# Shaping a minibinder against a RidA family protein

The target, a RidA family protein from Alphaproteobacteria: MMSWKFALIGAALLCATALPAAAQRVVPPGQTIFFFSGTTADPLNPAIPAGSPGRMGDTVQQTDSALNKLQGMLAAKGLGFGDVVKATVFLVADPAKGGQMDFAGLNGEWAKRFGTTDQPNRPSRSAFQITQLPLPGALVEVELIAAKQMP

The starting binder, 94 residues long: LLVAVRIRLLGLPGARVPRAVVAVHFDADNRPTRVEYDIEIVLPDGSVERRARDVDLSDRFDPGEPRPEFTPDDSLRVYRDDGALVVEITLRFR

Here is the predicted structure of the unmutated complex.
């Protein structure tokens, strides 16, 4: 049995990193709220056997893959990253970073999609380290909530 | 408004949901009017199923109480619990 919950009004947590203060997005009444499941990367090197080093890539490569997958899922609903109002990011310690989460690697890829010149909107985001994700080798899982006035 | 979305898988331990999208539509008074879902399931044998529904709530409810919609394989319940609107999707497998 699997279940999860979403909050439509969230408090942004200030992060101690170089990121700007947590962004807030207001959702007016009458919008459609889209809940996207947590998304992990596709294998970077699919010919490498499951569970072996190098298959999934590092945090940067996995963030790029997960966000590209989410972009496709958003586009299938007529949405873009600018419609995202809340994000939750689960990070696992990266062996390439001495067993620490690669928060800077996440943020580098994040900044390519959120708060750009062409798409200036940023979601409220929580990002934090967990011990392990269920998929072997996964270092990043991204969960998005979007909102848009639909005809 | 607080909204909780729950997806329940009944009758198939070991199934996974690698991808799900749930859209909850609201009117100007923040009443739910429509739920869309599109859920991908990987069965224990590795095969992939997709359960997708588009449920219009506005024609199915008496004032103040949403009704469940049932098929042999799926149900949707929309209800209030402790001030939250709960959208509960149950997928049944044989």
């Amino acid at each position: 049995m699997m279940s999860w919950k979403f909050a439509l009004i969230g408090a942004a947590l200030l992060c101690a990193t170089a990121l700007p203060a947590a962004a807030q997005r207001v959702v007016p009444p009458g919008q459609t709220i889209f809940f996207f499941s947590g998304t992990t990367a596709d294998p970077l090197n699919p010919a490498i056997p499951a569970g072996s080093p190098g298959r999934m890539g590092d945090t940067v490569q996995q963030t790029d893959s997960a966000l590209n997958k989410l972009q496709g899922m958003l586009a299938a609903k007529g949405l873009g990253f600018g419609d995202v109002v809340k994000a939750t990011v689960f990070l696992v310690a990266d062996p390439a970073k001495g067993g620490q989460m690669d928060f800077a690697g996440l943020n580098g890829e994040w900044a390519k999609r959120f708060g750009t010149t062409d798409q200036p909107n940023r979601p409220s985001r929580s990002a934090f380290q967990i011990t392990q994700l269920p998929l072997p080798g996964a270092l990043v899982e991204v969960e998005l909530i979007a909102a848009k006035q639909m005809p | 408004l607080l909204v909780a979305v729950r997806i329940r898988l009944l009758g198939l331990p070991g199934a996974r949901v690698p991808r799900a999208v749930v859209a909850v539509h609201f009117d100007a008074d923040n009443r739910p009017t429509r739920v869309e879902y599109d859920i991908e399931i990987v069965l224990p044998d590795g095969s992939v199923e997709r359960r997708a529904r588009d449920v219009d709530l506005s024609d199915r409810f008496d004032p103040g109480e949403p009704r469940p919609e049932f098929t042999p394989d799926d149900s949707l319940r929309v209800y209030r619990d402790d001030g939250a609107l709960v959208v509960e999707i149950t997928l049944r497998f044989r």

Binder strand 2 and the loop after it pair, backbone to backbone, with target Gly30 through Ser37. This stretch offers hydrophobic side chains at Ile33, Phe34, Phe35 and Phe36, with the target's helical Met73 and Lys77 nearby. All structures and binding outcomes here are computed, and none is measured.

Each mutant is built on and compared with the reference, the best design so far, and its substitutions are kept only where stated.

## The paired strand and its surroundings

What does L1G + R8H do in strand 1?

Prediction: The pair is predicted to be neutral. Neither original residue has a steady target contact, and the new Gly1 and His8 only graze target Leu8 and Ser3, respectively.

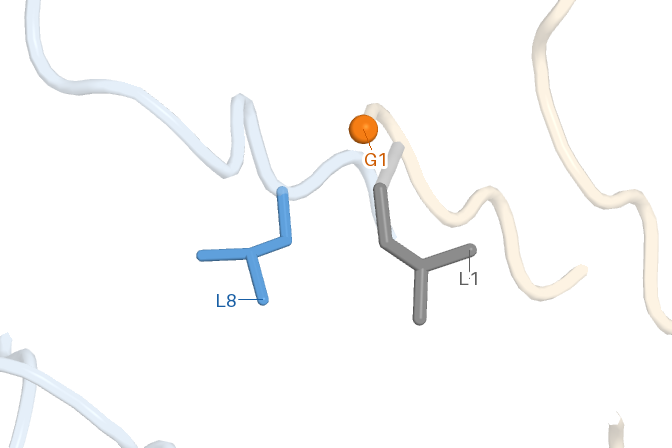
L1G near target Leu8, with the old side chain gray, the new one orange and the target blue. In every panel, a dashed line is a polar contact in that particular model; a bond that most other predictions lack is treated as absent in the text.

How does F26L + D74S fare?

Prediction: Predicted binding is essentially unchanged. At the end of strand 2, Leu26 keeps phenylalanine's backbone hydrogen bond to target Gln31 and its packing against Ile33, suggesting that the ring is dispensable. Packing on target Gly30 disappears, while binder Val24 gains target Phe35. Loop position 74 has no steady contact either way.

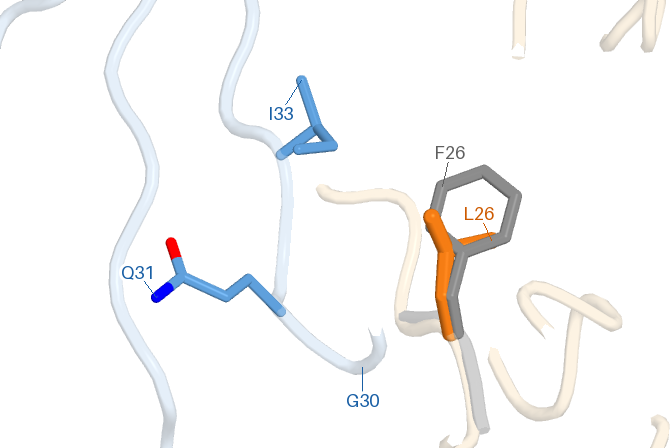
F26L beside target Gly30, Gln31 and Ile33.

What about P18K + F26L?

Prediction: Predicted binding is improved, and this mutant becomes the reference. Binder Leu26 and Val24 behave as in the previous mutant. In strand 2, Pro18 brushes target Ser37 and Gly38, and Lys18 only Ser37. The comparison hints at a role for lysine, but the contacts do not explain the gain.

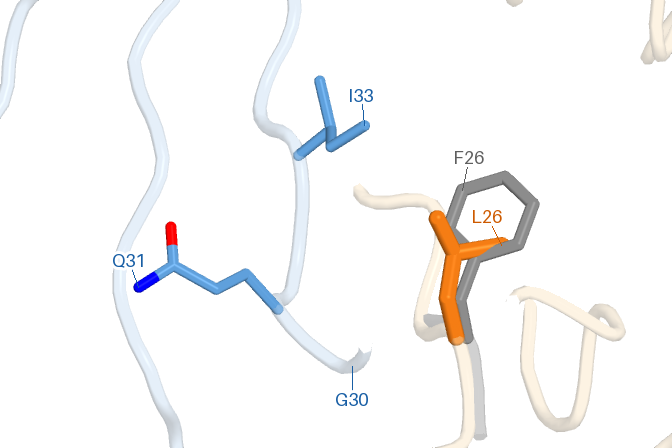
F26L with target Gly30, Gln31 and Ile33.

What follows from V24I + L26V?

Prediction: The pair is predicted to be strongly deleterious. In the reference, binder Val24 and Leu26 pair with the target backbone and pack against target Phe35 and Ile33, respectively. The mutant cannot be placed reliably. Both substitutions preserve hydrophobicity, so shape may matter, though either could be responsible.

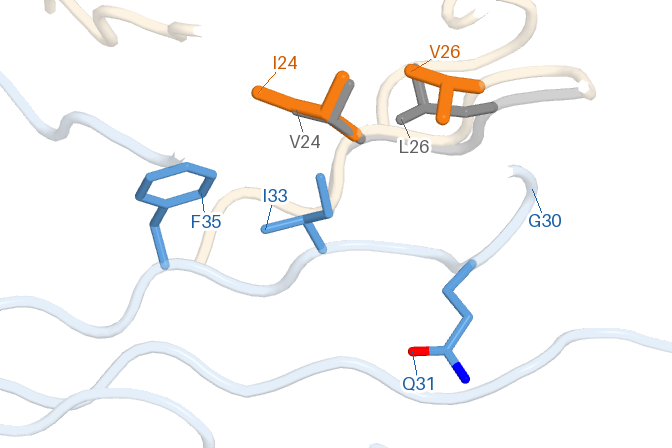
V24I + L26V alongside target Gly30, Gln31, Ile33 and Phe35.

How does strand 2 respond to A20S + V24E?

Prediction: Predicted binding is greatly reduced. Binder Ala20 and Val24 hydrogen-bond through their backbones to target Ser37 and Ile33, but the mutant yields no dependable complex. Placing a charge beside target Phe35 is a plausible cause, although the serine's effect cannot be separated.

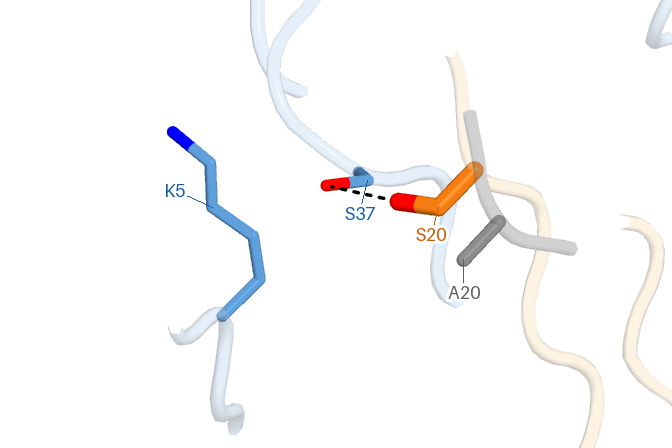
A20S near target Lys5 and Ser37.

What does D27E do in the loop after strand 2?

Prediction: It is predicted to be deleterious. Glu27 retains aspartate's backbone hydrogen bond to target Gly30, but binder Asn30 no longer rests against target Pro29. The charge is the same, so the extra length may unsettle the loop.

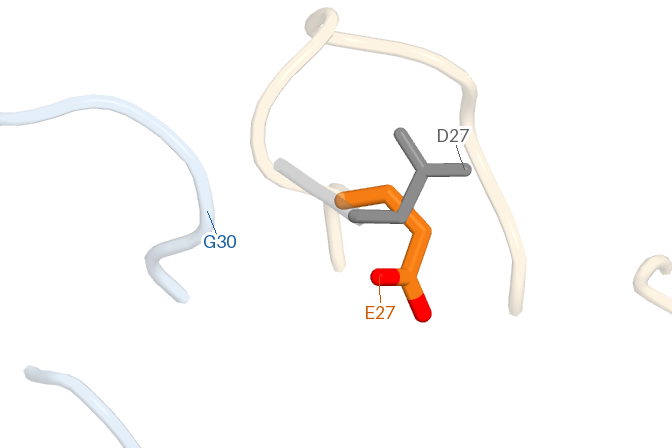
D27E beside target Gly30.

## Strands 1 and 2 around target Phe35

What is the effect of V3Y + L10F?

Prediction: Predicted binding stays about the same. Binder Val3 packs against target Phe35, whereas Tyr3 only skims it, and loop residue Phe10 lacks leucine's contact with target Met1. The binder shifts, and neither new ring finds firm packing.

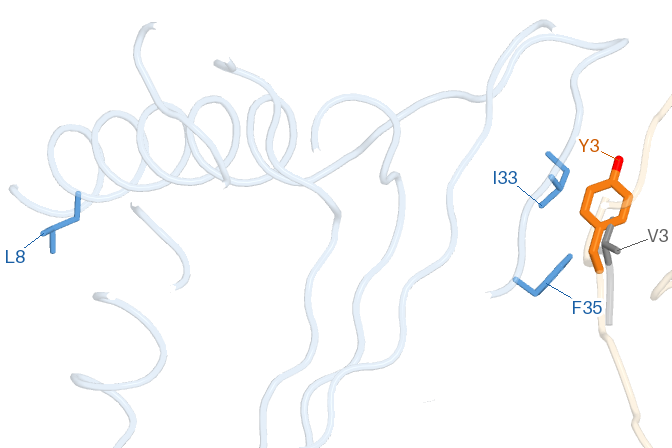
V3Y near target Leu8, Ile33 and Phe35.

How does A20Y + E69R compare?

Prediction: The pair is predicted to be beneficial and is carried forward. Tyr20 keeps alanine's hydrogen bonds to target Ser37 and adds packing against Phe35, Phe36 and Ser37. Loop position 69 has no steady contact before or after. An aromatic ring covering this largely hydrophobic patch is the likelier explanation, though the substitutions are not tested separately.

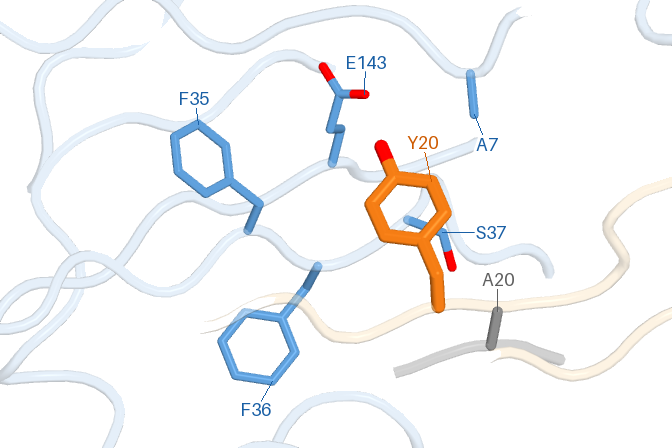
A20Y among target Ala7, Phe35, Phe36, Ser37 and Glu143.

What happens with L9V + L10I, where strand 1 ends?

Prediction: The predicted effect is neutral. Both leucines lightly touch the target around Ser3 and Trp4. Their replacements make no steady contact and the binder shifts, suggesting that those touches contribute little.

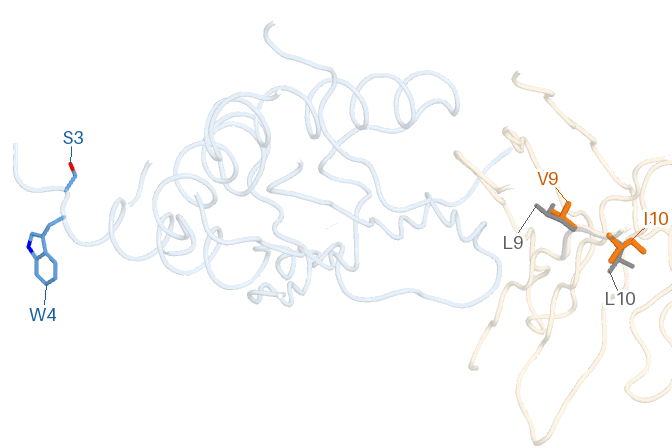
L9V + L10I near target Ser3 and Trp4.

What does I7Q + Y20H do?

Prediction: Predicted binding is sharply reduced. His20 holds on to target Ser37 but loses Phe35 and Phe36, and Gln7 in strand 1 gives up faint contacts with target Lys5 through Ala7. The binder shifts, taking its Val3 and Val5 off target Phe35, while its Asp38 gains a salt bridge with target Lys77. The smaller, more polar ring may cover the phenylalanines poorly, and Gln7 may also contribute.

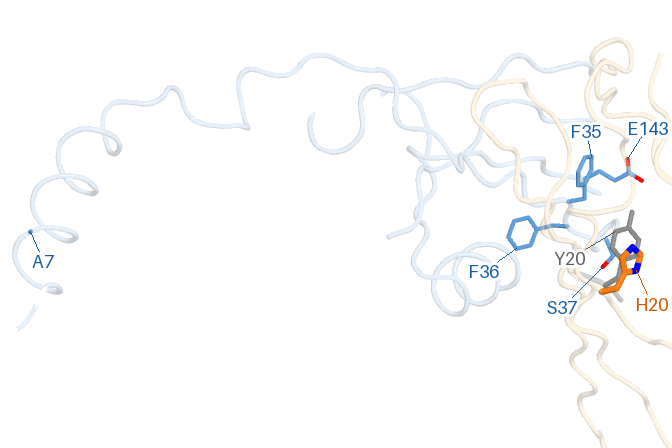
Y20H among target Ala7, Phe35, Phe36, Ser37 and Glu143.

And V5W + Y20S?

Prediction: This mutant is predicted to be deleterious. In strand 1, Trp5 keeps valine's contact with target Phe35 and adds target Leu8 and Gly10. Ser20 preserves the hydrogen bonds to target Ser37 but none of tyrosine's packing, a loss that may outweigh the added contacts.

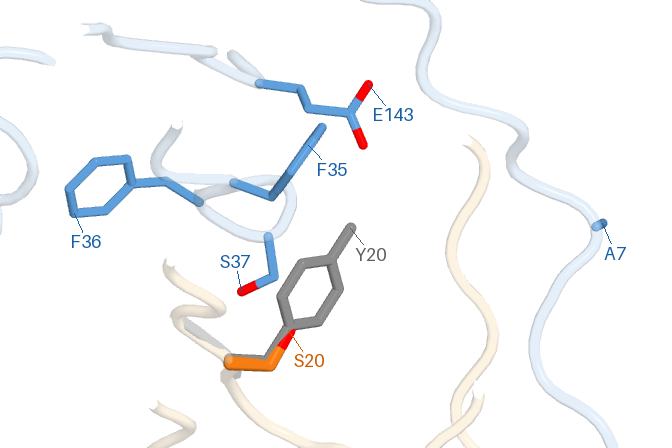
Y20S among target Ala7, Phe35, Phe36, Ser37 and Glu143.

## The loops and strand 2

What does D74S do on its own?

Prediction: Predicted binding is improved, giving a new reference. Asp74 has no steady contact, whereas Ser74 lies against target Phe35. The binder shifts: its Tyr20 hydrogen-bonds to target Glu143, and its Arg69 and Phe70 pack against target Val26 and Val27. Binder Val3, Val5 and Val24 leave Phe35.

A small, uncharged side chain probably approaches an aromatic ring more easily than a carboxylate does. The same substitution is neutral alongside F26L in the starting design, so its benefit seems to depend on the substitutions acquired since.

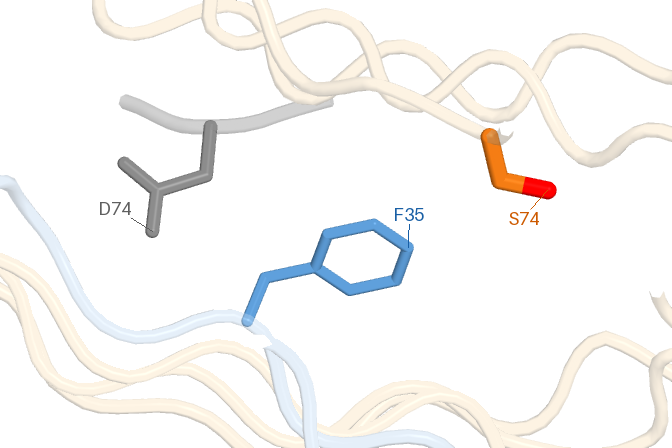
D74S beside target Phe35, with the old binder laid onto the new pose.

How does Y20N + P72D fare?

Prediction: The pair is predicted to be highly deleterious. Asn20 retains target Ser37 but loses Phe35, Phe36 and Glu143. Binder Pro72 nestles against target Gln24, Val85 and Lys86, whereas Asp72 has no steady contact, and its loop neighbours Arg69 and Phe70 also lose packing. Either loss could account for the result.

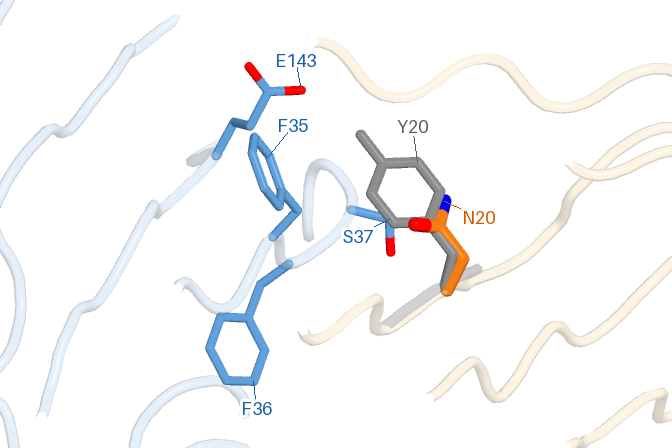
Y20N beside target Phe35, Phe36, Ser37 and Glu143.

What follows from H25T + S75Y?

Prediction: Predicted binding is reduced. In strand 2, Thr25 still hydrogen-bonds to target Thr32 but lacks histidine's packing there. In strand 5, Tyr75 loses serine's light touch on target Phe35. The binder shifts, breaking its Tyr20 bond to target Glu143. Target Lys77 gains a salt bridge with binder Asp38 but also lies near binder Arg50, which may repel it.

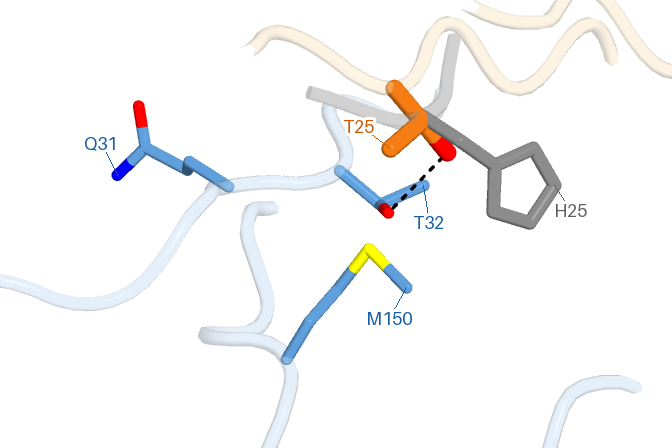
H25T near target Gln31, Thr32 and Met150.

What is the effect of D27E + P72T?

Prediction: It is predicted to be deleterious. Glu27 keeps the backbone bond to target Gly30, but Thr72 loses proline's packing, and binder Tyr20 parts from target Phe35, Phe36 and Glu143. Proline's rigid ring may help seat the loop, although D27E alone already reduces predicted binding in an earlier reference.

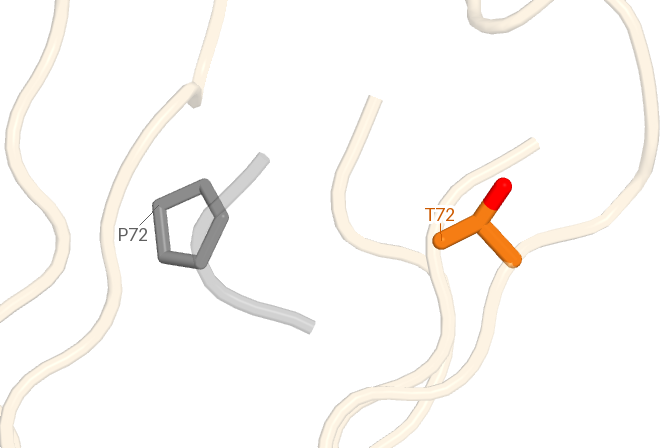
P72T, with the old binder laid onto the new pose.

How does N30M + S74L compare?

Prediction: Predicted binding is much reduced. Met30 still meets target Pro29 but cannot make asparagine's side-chain hydrogen bond to the Gly30 backbone. Leu74 loses target Phe35, the binder shifts, and the contacts gained with D74S disappear. Leucine may be too bulky here, though the lost hydrogen bond could matter too.

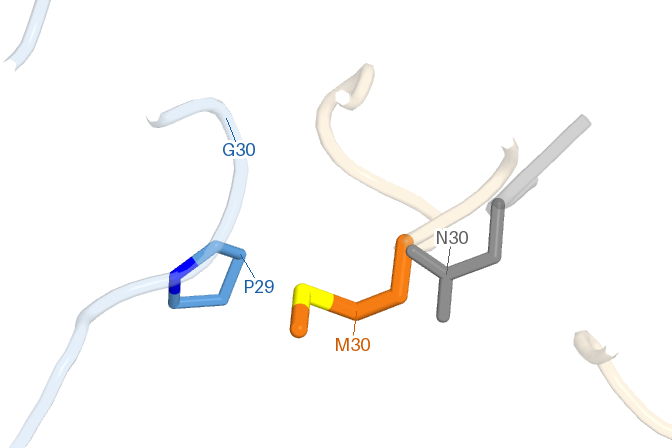
N30M beside target Pro29 and Gly30, with the old binder laid onto the new pose.

What happens with V24F + D73L?

Prediction: A strongly deleterious effect is predicted. Phe24 keeps valine's backbone bond to target Ile33 without adding packing, and loop position 73 has no steady contact in either form. The binder shifts, costing it the Tyr20, Leu26 and Arg69 contacts with target Glu143, Ile33 and Val26, respectively. Bulk at 24 or an altered loop could be acting indirectly.

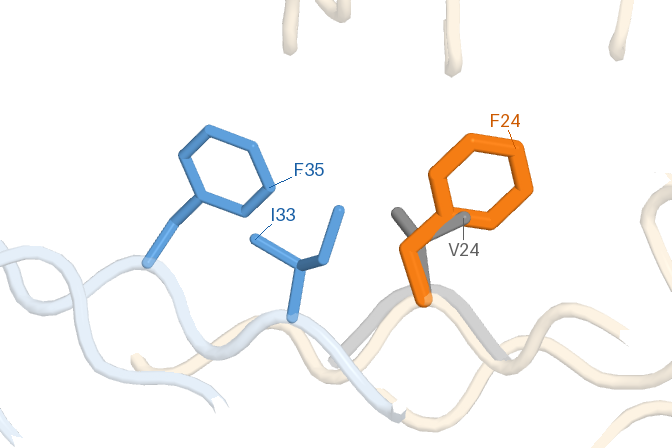
V24F near target Ile33 and Phe35.

## The whole interface

The best design carries P18K + A20Y + F26L + E69R + D74S. Its interface is confidently modelled, and predicted binding is greatly improved over the start.

Its sequence: LLVAVRIRLLGLPGARVKRYVVAVHLDADNRPTRVEYDIEIVLPDGSVERRARDVDLSDRFDPGEPRPRFTPDSSLRVYRDDGALVVEITLRFR

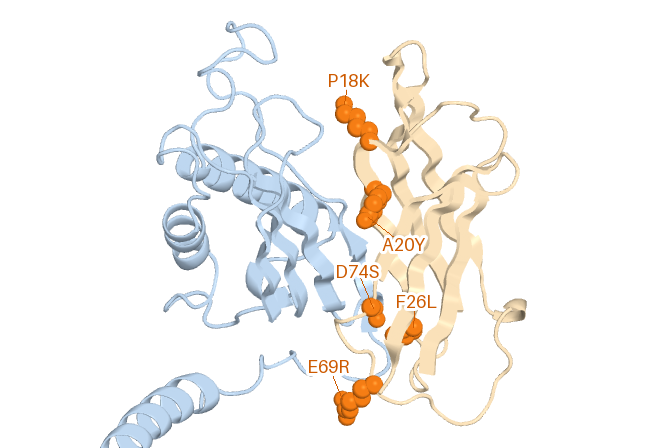
The final complex, target pale blue and binder pale orange, with side chains that differ from the start as orange spheres.

The predictions favor a binder whose backbone at positions 20, 22, 24, 26 and 27 pairs with target Gly30 through Ser37. Along that strand, they favor tyrosine at 20 to cover target Phe35 and Phe36 and reach Glu143, a compact valine at 24, histidine at 25 against target Thr32, and leucine or phenylalanine at 26 against target Ile33.

In the binder's loops, they favor Asp27 and Asn30 beside target Gly30, Arg69 and Phe70 over target Val26 and Val27, proline at 72 and a small, uncharged serine at 74. Binder Leu76, Ile89 and Leu91 complete the hydrophobic cover of target Phe35.

They disfavor glutamate at 27 and, on the less certain evidence of paired substitutions, smaller polar residues at 20, bulk or charge at 24, loss of Pro72 and a large side chain at 74.